Minibinder edits against Mini-ribonuclease 3

The target is Mini-ribonuclease 3 from Lachnospiraceae.

Target sequence: MEEILDFLLKSFDIEKKEAREFSPLVLAYVGDAVYELIIRSILVSRGNRPVNKLNKDATSLVKAGAQADIIKLLKPELNEEEFVIFKRGRNSSPHTMAKNASMSDYKYATGFESLIGFLYLDNQFERALELVRLGLDRYLENEDIGVKIYE

Starting binder sequence: MSEADRRLVRILQRFVAGFYRLLAEAEAGGDLASIKRRSEALLRELQGYTKSPKLKALRAEEIPSMTNLELSEFLVEIIFGAEDEVDGIPRAAR

A model of the two together, with the target as the first chain:
């Protein structure tokens, strides 16, 4: 399957760089957008609802605390490379206090976003979706969150 | 996995929980002097159990001179180090 990234780069005449060459925070920069795109796409595909309701549901799944909980549940599923990428992102996060999350949650969330960004930029988008699916399944099972993403 | 490994996981997890509580207090603007004293004592205790060279090398005596932000960062370093140590122990025992 051809990846969206390959079409994007070809359209702008850009040669693909090795995903491993990007710094952890650059990976997280991309991963933040990729993860949010995945979540919003799932939610809107379940039904055409008012945007404020969609935004509330999306926020509950993309906020730093949710991302931190999700990646902790995913740890057993990560291969060695994925785990290294995650840890580099977690450990590279800025030293400032997050407004709406603990420092630990913010750093874990950054590591999660670095992993998602890496998988996207390395043409492993199917793997990113697999991990997000597993993480959401476990997170929603452990939390009584009124967000439905299946059926 | 050995019974010793299971015991170490339980011990490390208790320390992780303790350090998370101290971090939450620091982030909530709690009594910094009290948080520092308890952090120093808890780290020295952890250093009697951990097999991690990184955790053993941490200097508890630096805690009294830290700002709230420096202490929070240090607590996170301890937490992540302990969590990584747990993750390095074979799962069959957890």
């Amino acid at each position: 399957m051809e990846e969206i990234l390959d079409f994007l780069l070809k359209s702008f005449d850009i040669e693909k760089k090795e995903a491993r060459e990007f710094s952890p925070l650059v990976l997280a920069y991309v991963g933040d957008a990729v993860y949010e795109l995945i979540i919003r796409s799932i939610l809107v595909s379940r039904g055409n609802r008012p945007v404020n309701k969609l935004n509330k549901d999306a926020t509950s799944l993309v906020k730093a605390g949710a991302q931190a909980d999700i990646i902790k549940l995913l740890k057993p599923e990560l291969n060695e490379e994925e785990f290294v990428i995650f840890k580099r992102g977690r450990n590279s996060s800025p030293h400032t206090m997050a407004k709406n999350a603990s420092m630990s949650d913010y750093k874990y969330a950054t590591g999660f976003e670095s992993l998602i960004g890496f998988l996207y930029l390395d043409n492993q988008f199917e793997r990113a979706l697999e991990l997000v699916r597993l993480g959401l399944d476990r997170y929603l099972e452990n939390e009584d969150i009124g967000v439905k993403i299946y059926e | 996995m050995s019974e010793a490994d299971r015991r170490l996981v339980r011990i490390l997890q208790r320390f992780v929980a303790g350090f998370y509580r101290l971090l939450a207090e620091a982030e909530a603007g709690g009594d910094l002097a009290s948080i520092k004293r308890r952090s120093e004592a808890l780290l020295r205790e952890l250093q009697g159990y951990t097999k991690s060279p990184k955790l053993k090398a941490l200097r508890a005596e630096e805690i009294p001179s830290m700002t709230n932000l420096e202490l929070s960062e240090f607590l996170v370093e301890i937490i992540f180090g302990a969590e990584d140590e747990v993750d390095g122990i074979p799962r069959a025992a957890r």

All structures and binding effects here are computed rather than measured, so read them as predictions.

1. Y20M is predicted to leave the design a much weaker binder. In the starting design, Y20 on binder helix 1 hydrogen bonds to target K72 and S104 and rests against S104. Methionine still touches S104 but makes neither bond, which suggests that the tyrosine hydroxyl matters here. The starting design remains the baseline.

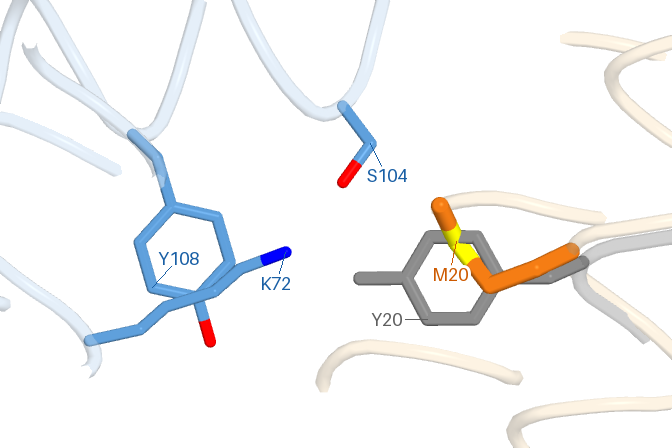
Y20M beside target K72, S104 and Y108, with the old side chain in gray, the new one in orange and target residues in blue. These views use one predicted model apiece and draw its polar contacts as dashes; the discussion ignores those that don't recur across predictions.

2. With V76W and D87W, both on binder helix 5, predicted affinity falls sharply. W76 keeps the valine's contacts with target M103 and K107 and adds S104. W87 gives up a salt bridge to target K75 and spreads across K72, K75, F83, F86 and Y108. The binder also shifts: its Y20 loses the bond to target K72, and its E27 loses hold of target S102 and M103. The bulky rings may pry helix 1 away, though neither edit can be singled out. The baseline stands.

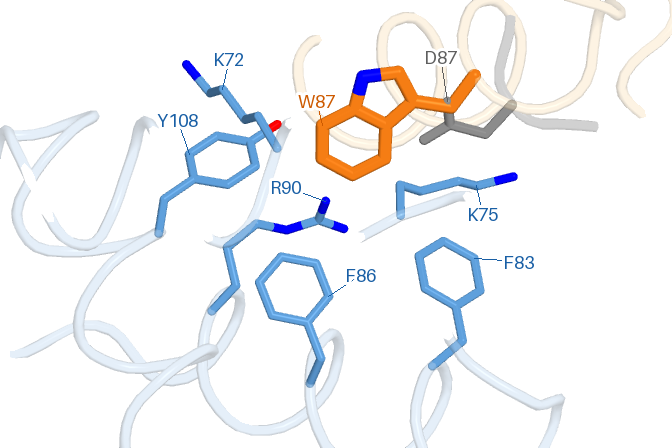
D87W among target K72, K75, F83, F86, R90 and Y108.

3. Were the binder to take on S72I and E73Q in helix 5, the expected result would be an improvement in binding. Binder S72 only grazes target M103, whereas isoleucine sits against both M97 and M103, a plausible match of nonpolar surfaces. Q73 keeps the glutamate's packing against target H95 and M103 and hydrogen bonds to the H95 backbone. Binder Y20 stops packing against target S104. The gain belongs to the pair, and both edits enter the baseline.

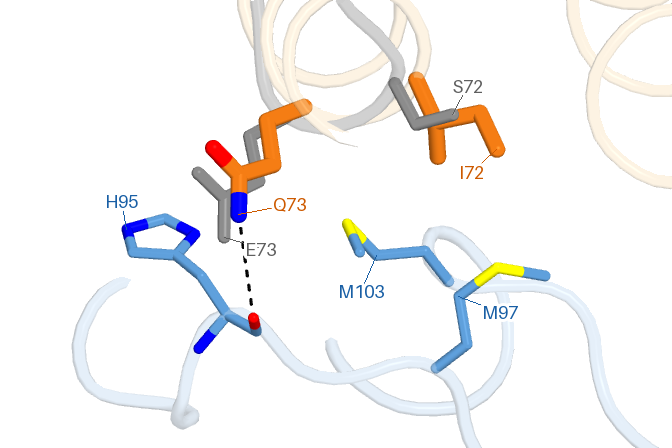
S72I and E73Q beside target H95, M97 and M103.

4. L69E and F80I in binder helix 5: likely a far poorer binder than the baseline. L69 lies against target M97, while glutamate finds no lasting partner. Binder F80 spans target R90, S104, K107 and Y108, and isoleucine reaches only R90 and Y108. Lost packing at either site could explain the drop, and neither edit is kept.

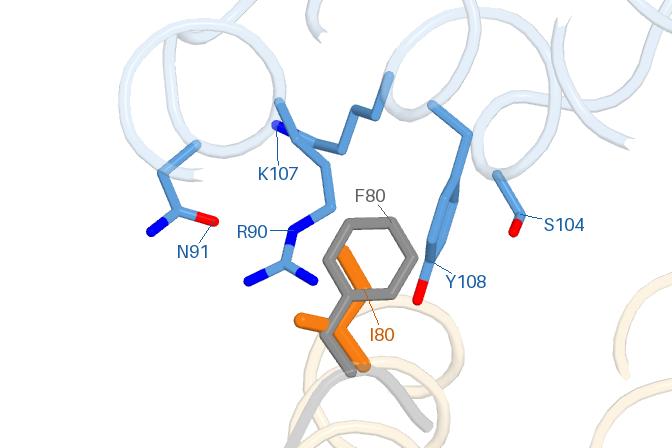
F80I with target R90, N91, S104, K107 and Y108.

5. Predicted consequence of F80M: greatly weakened binding. Methionine retains contact with target R90, K107 and Y108 but loses S104. That is a modest change for so large an effect, so the ring's broad, flat shape probably fits among these side chains better than a flexible chain does. The baseline keeps F80.

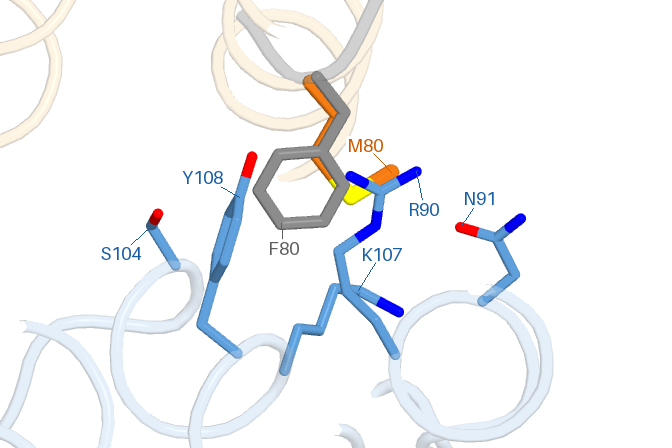
F80M with target R90, N91, S104, K107 and Y108.

6. P90K, on binder helix 5, is predicted to leave the design a stronger binder. Neither proline nor lysine holds a steady contact with the target. The difference appears next door, where binder R91 gains hydrogen bonds to the backbone of target K75 and L78 and a salt bridge to target E80. Removing the proline may free the local backbone to position that arginine. P90K joins the baseline.

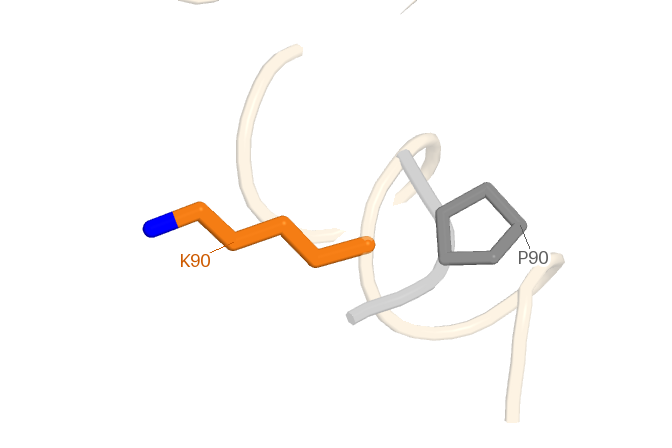
P90K, with no target residue near enough to be drawn.

7. With E27T on helix 1 and R91V on helix 5, the binder's computed affinity falls steeply. E27 touches target S102 and hydrogen bonds to the M103 backbone, while the shorter threonine merely brushes M97. Valine loses all of the arginine's polar contacts and its packing against target F83, and binder R94, in the terminal loop, loses its bond to the target L78 backbone. Either site could account for the fall. The candidate is dropped.

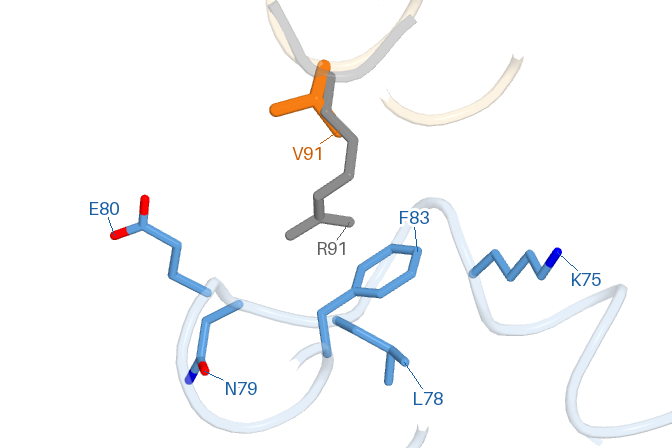
R91V near target K75, L78, N79, E80 and F83.

8. Were the binder to take on Y20W, the modeled result would be a large loss of binding. Tryptophan lies against target K72 and S104 without the tyrosine's hydrogen bonds. Elsewhere, binder E83 gains a salt bridge to target K75, but binder I72, V76 and E83 stop packing against target M97, K107 and Y108, respectively. As with methionine, bulk seems to be no substitute for a well-placed hydroxyl. Y20 stays.

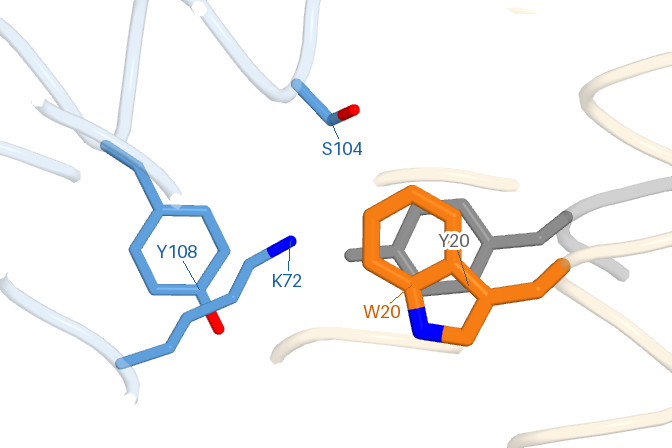
Y20W beside target K72, S104 and Y108.

9. D84W in binder helix 5: likely a much poorer binder than the baseline. D84 forms a salt bridge with target R90, which tryptophan cannot do. The candidate has no reliable modeled placement on the target, so lost charge pairing and added bulk are only possible causes. The baseline keeps D84.

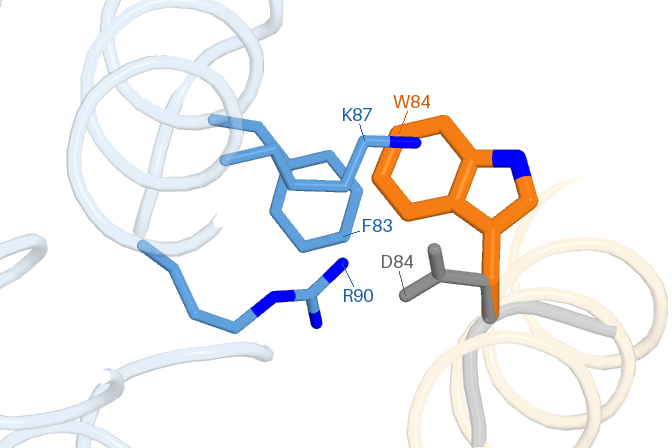
D84W laid onto the baseline pose, with target F83, K87 and R90.

10. Expected consequence of E27S and E83R: severely weakened binding. In the baseline, E83 on helix 5 both hydrogen bonds to and leans on target Y108, and binder E27 bonds to the target M103 backbone. Serine may be too short for the latter bond, and arginine brings positive charge near target K72 and K75. The new contacts are too uncertain to confirm either idea. Neither edit is carried forward.

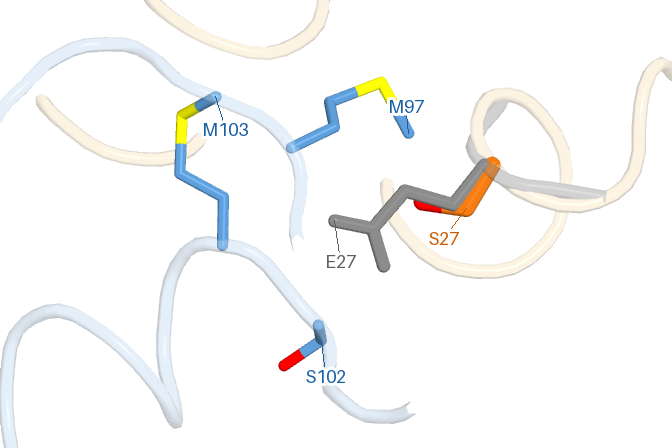
E27S laid onto the baseline pose, with target M97, S102 and M103.

11. Y20W with E83Q is predicted to leave the design a far weaker binder. The edits replace the binder's hydrogen-bond partners for target K72, S104 and Y108, and no dependable pose emerges. Y20W is already costly alone, so this candidate says little about glutamine at binder position 83. The baseline is unchanged.

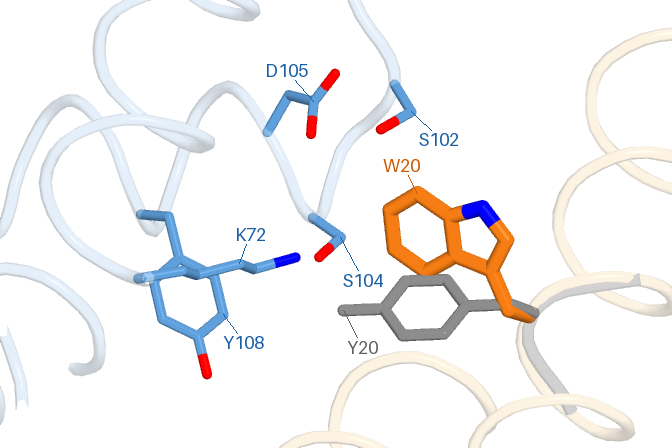
Y20W laid onto the baseline pose, with target K72, S102, S104, D105 and Y108.

12. With R91K, the binder's predicted affinity falls. Lysine keeps the positive charge but only skims target E80 and F83, without the salt bridge or the bonds to the K75 and L78 backbone. Binder R94 again lets go of target L78. Charge alone appears insufficient, perhaps because arginine's guanidinium group can donate hydrogen bonds to several partners across a wider span. R91 stays.

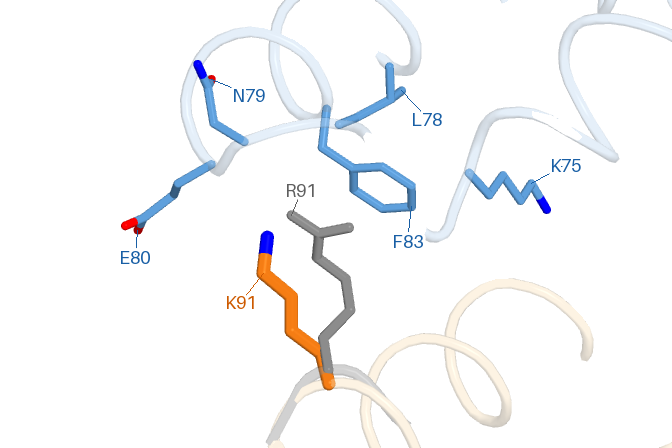
R91K near target K75, L78, N79, E80 and F83.

13. Were the binder to take on L69Q, the expected result would be essentially no change in binding. The leucine's packing against target M97 gives way to glancing contact with M97 and M103. That packing appears dispensable, possibly because binder I72 covers the same methionines. The baseline retains L69.

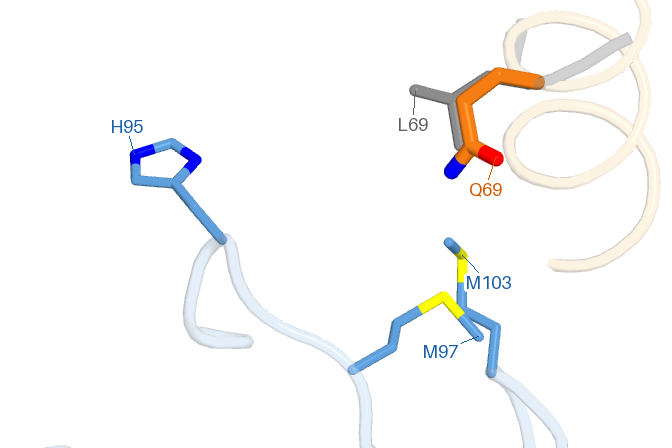
L69Q beside target H95, M97 and M103.

14. V76F and R91W in the binder: likely a far poorer binder than the baseline. F76 adds target S104 to the valine's contacts, while W91 trades the arginine's network for a faint touch on target L78. Binder Y20 loses its bond to target K72, and binder E27 loses target S102 and M103. The same helix 1 losses accompany V76W in candidate 2, hinting that a large ring crowds this spot, although neither edit is tested alone. The baseline stands.

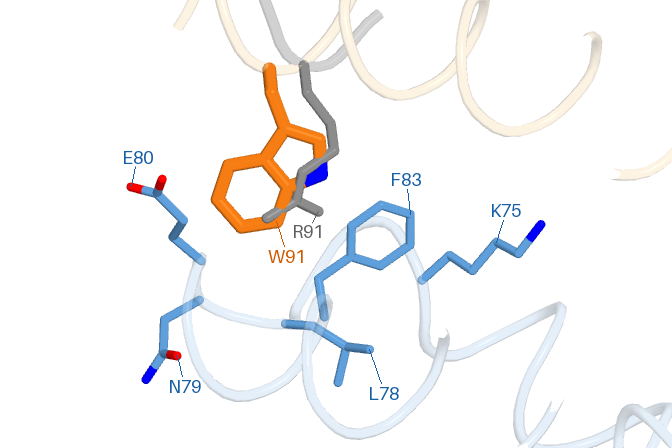
R91W near target K75, L78, N79, E80 and F83.

15. Computed consequence of E83F and R94K: much weakened binding. Phenylalanine cannot supply the glutamate's hydrogen bond to target Y108, and lysine may not reproduce the arginine's bond to the target L78 backbone. The candidate cannot be placed with confidence, so the cause stays unresolved. Both edits are dropped.

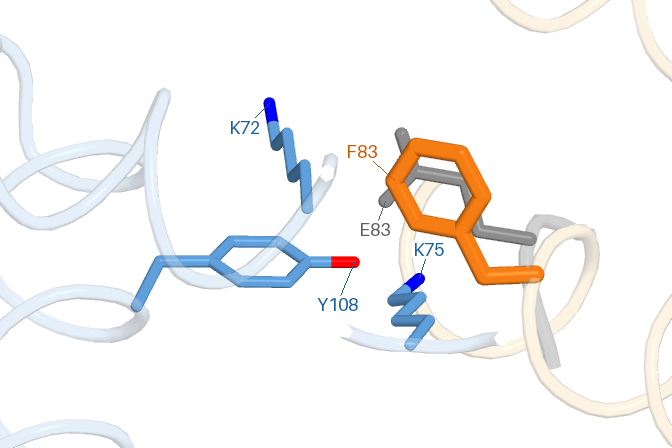
E83F laid onto the baseline pose, with target K72, K75 and Y108.

16. Q73H with E83Y is predicted to leave the design a much weaker binder. In the baseline, Q73 rests against target H95 and M103, and binder E83 bonds to target Y108. Rigid rings may fit poorly in place of these flexible polar side chains, but there is no trustworthy pose to show it. Neither edit is kept.

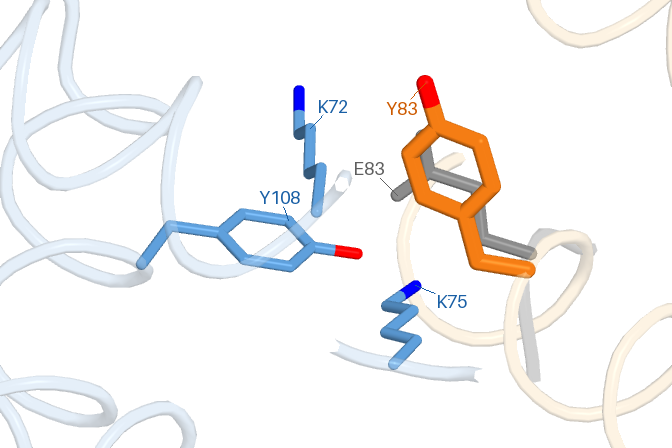
E83Y laid onto the baseline pose, with target K72, K75 and Y108.

The best design is candidate 6, which carries S72I, E73Q and P90K. It is predicted to bind far better than the starting design, and its interface is modeled with confidence.

Final binder sequence: MSEADRRLVRILQRFVAGFYRLLAEAEAGGDLASIKRRSEALLRELQGYTKSPKLKALRAEEIPSMTNLELIQFLVEIIFGAEDEVDGIKRAAR

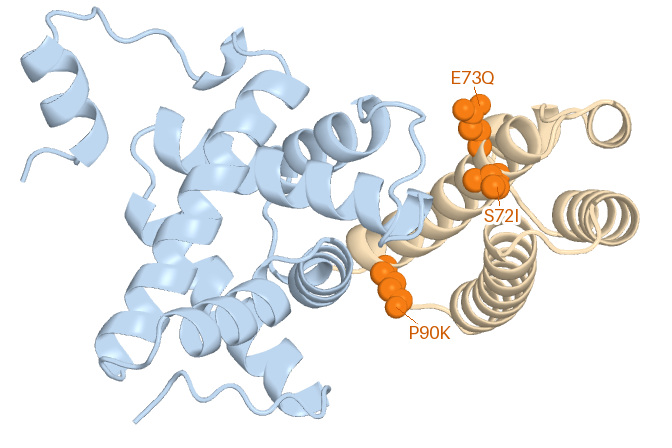
The final complex, with the target in pale blue, the binder in pale orange and the side chains changed by S72I, E73Q and P90K as orange spheres.

Against this target, the predictions favor a binder with a tyrosine at 20 to hydrogen bond to target K72 and S104, a phenylalanine at 80 against target R90, S104, K107 and Y108, an aspartate at 84 to pair with target R90, and an arginine at 91 to engage target E80 and the nearby backbone. Single edits support each of these choices, as well as lysine over proline at binder position 90.

Paired edits suggest, less firmly, that the binder benefits from I72 and Q73 beside target H95, M97 and M103, a compact V76, and acidic side chains at 27, 83 and 87. Binder position 69 accepts leucine or glutamine. The predictions disfavor large rings at binder position 76 and the exchange of polar contacts for nonpolar bulk, even where the larger side chain touches more of the target.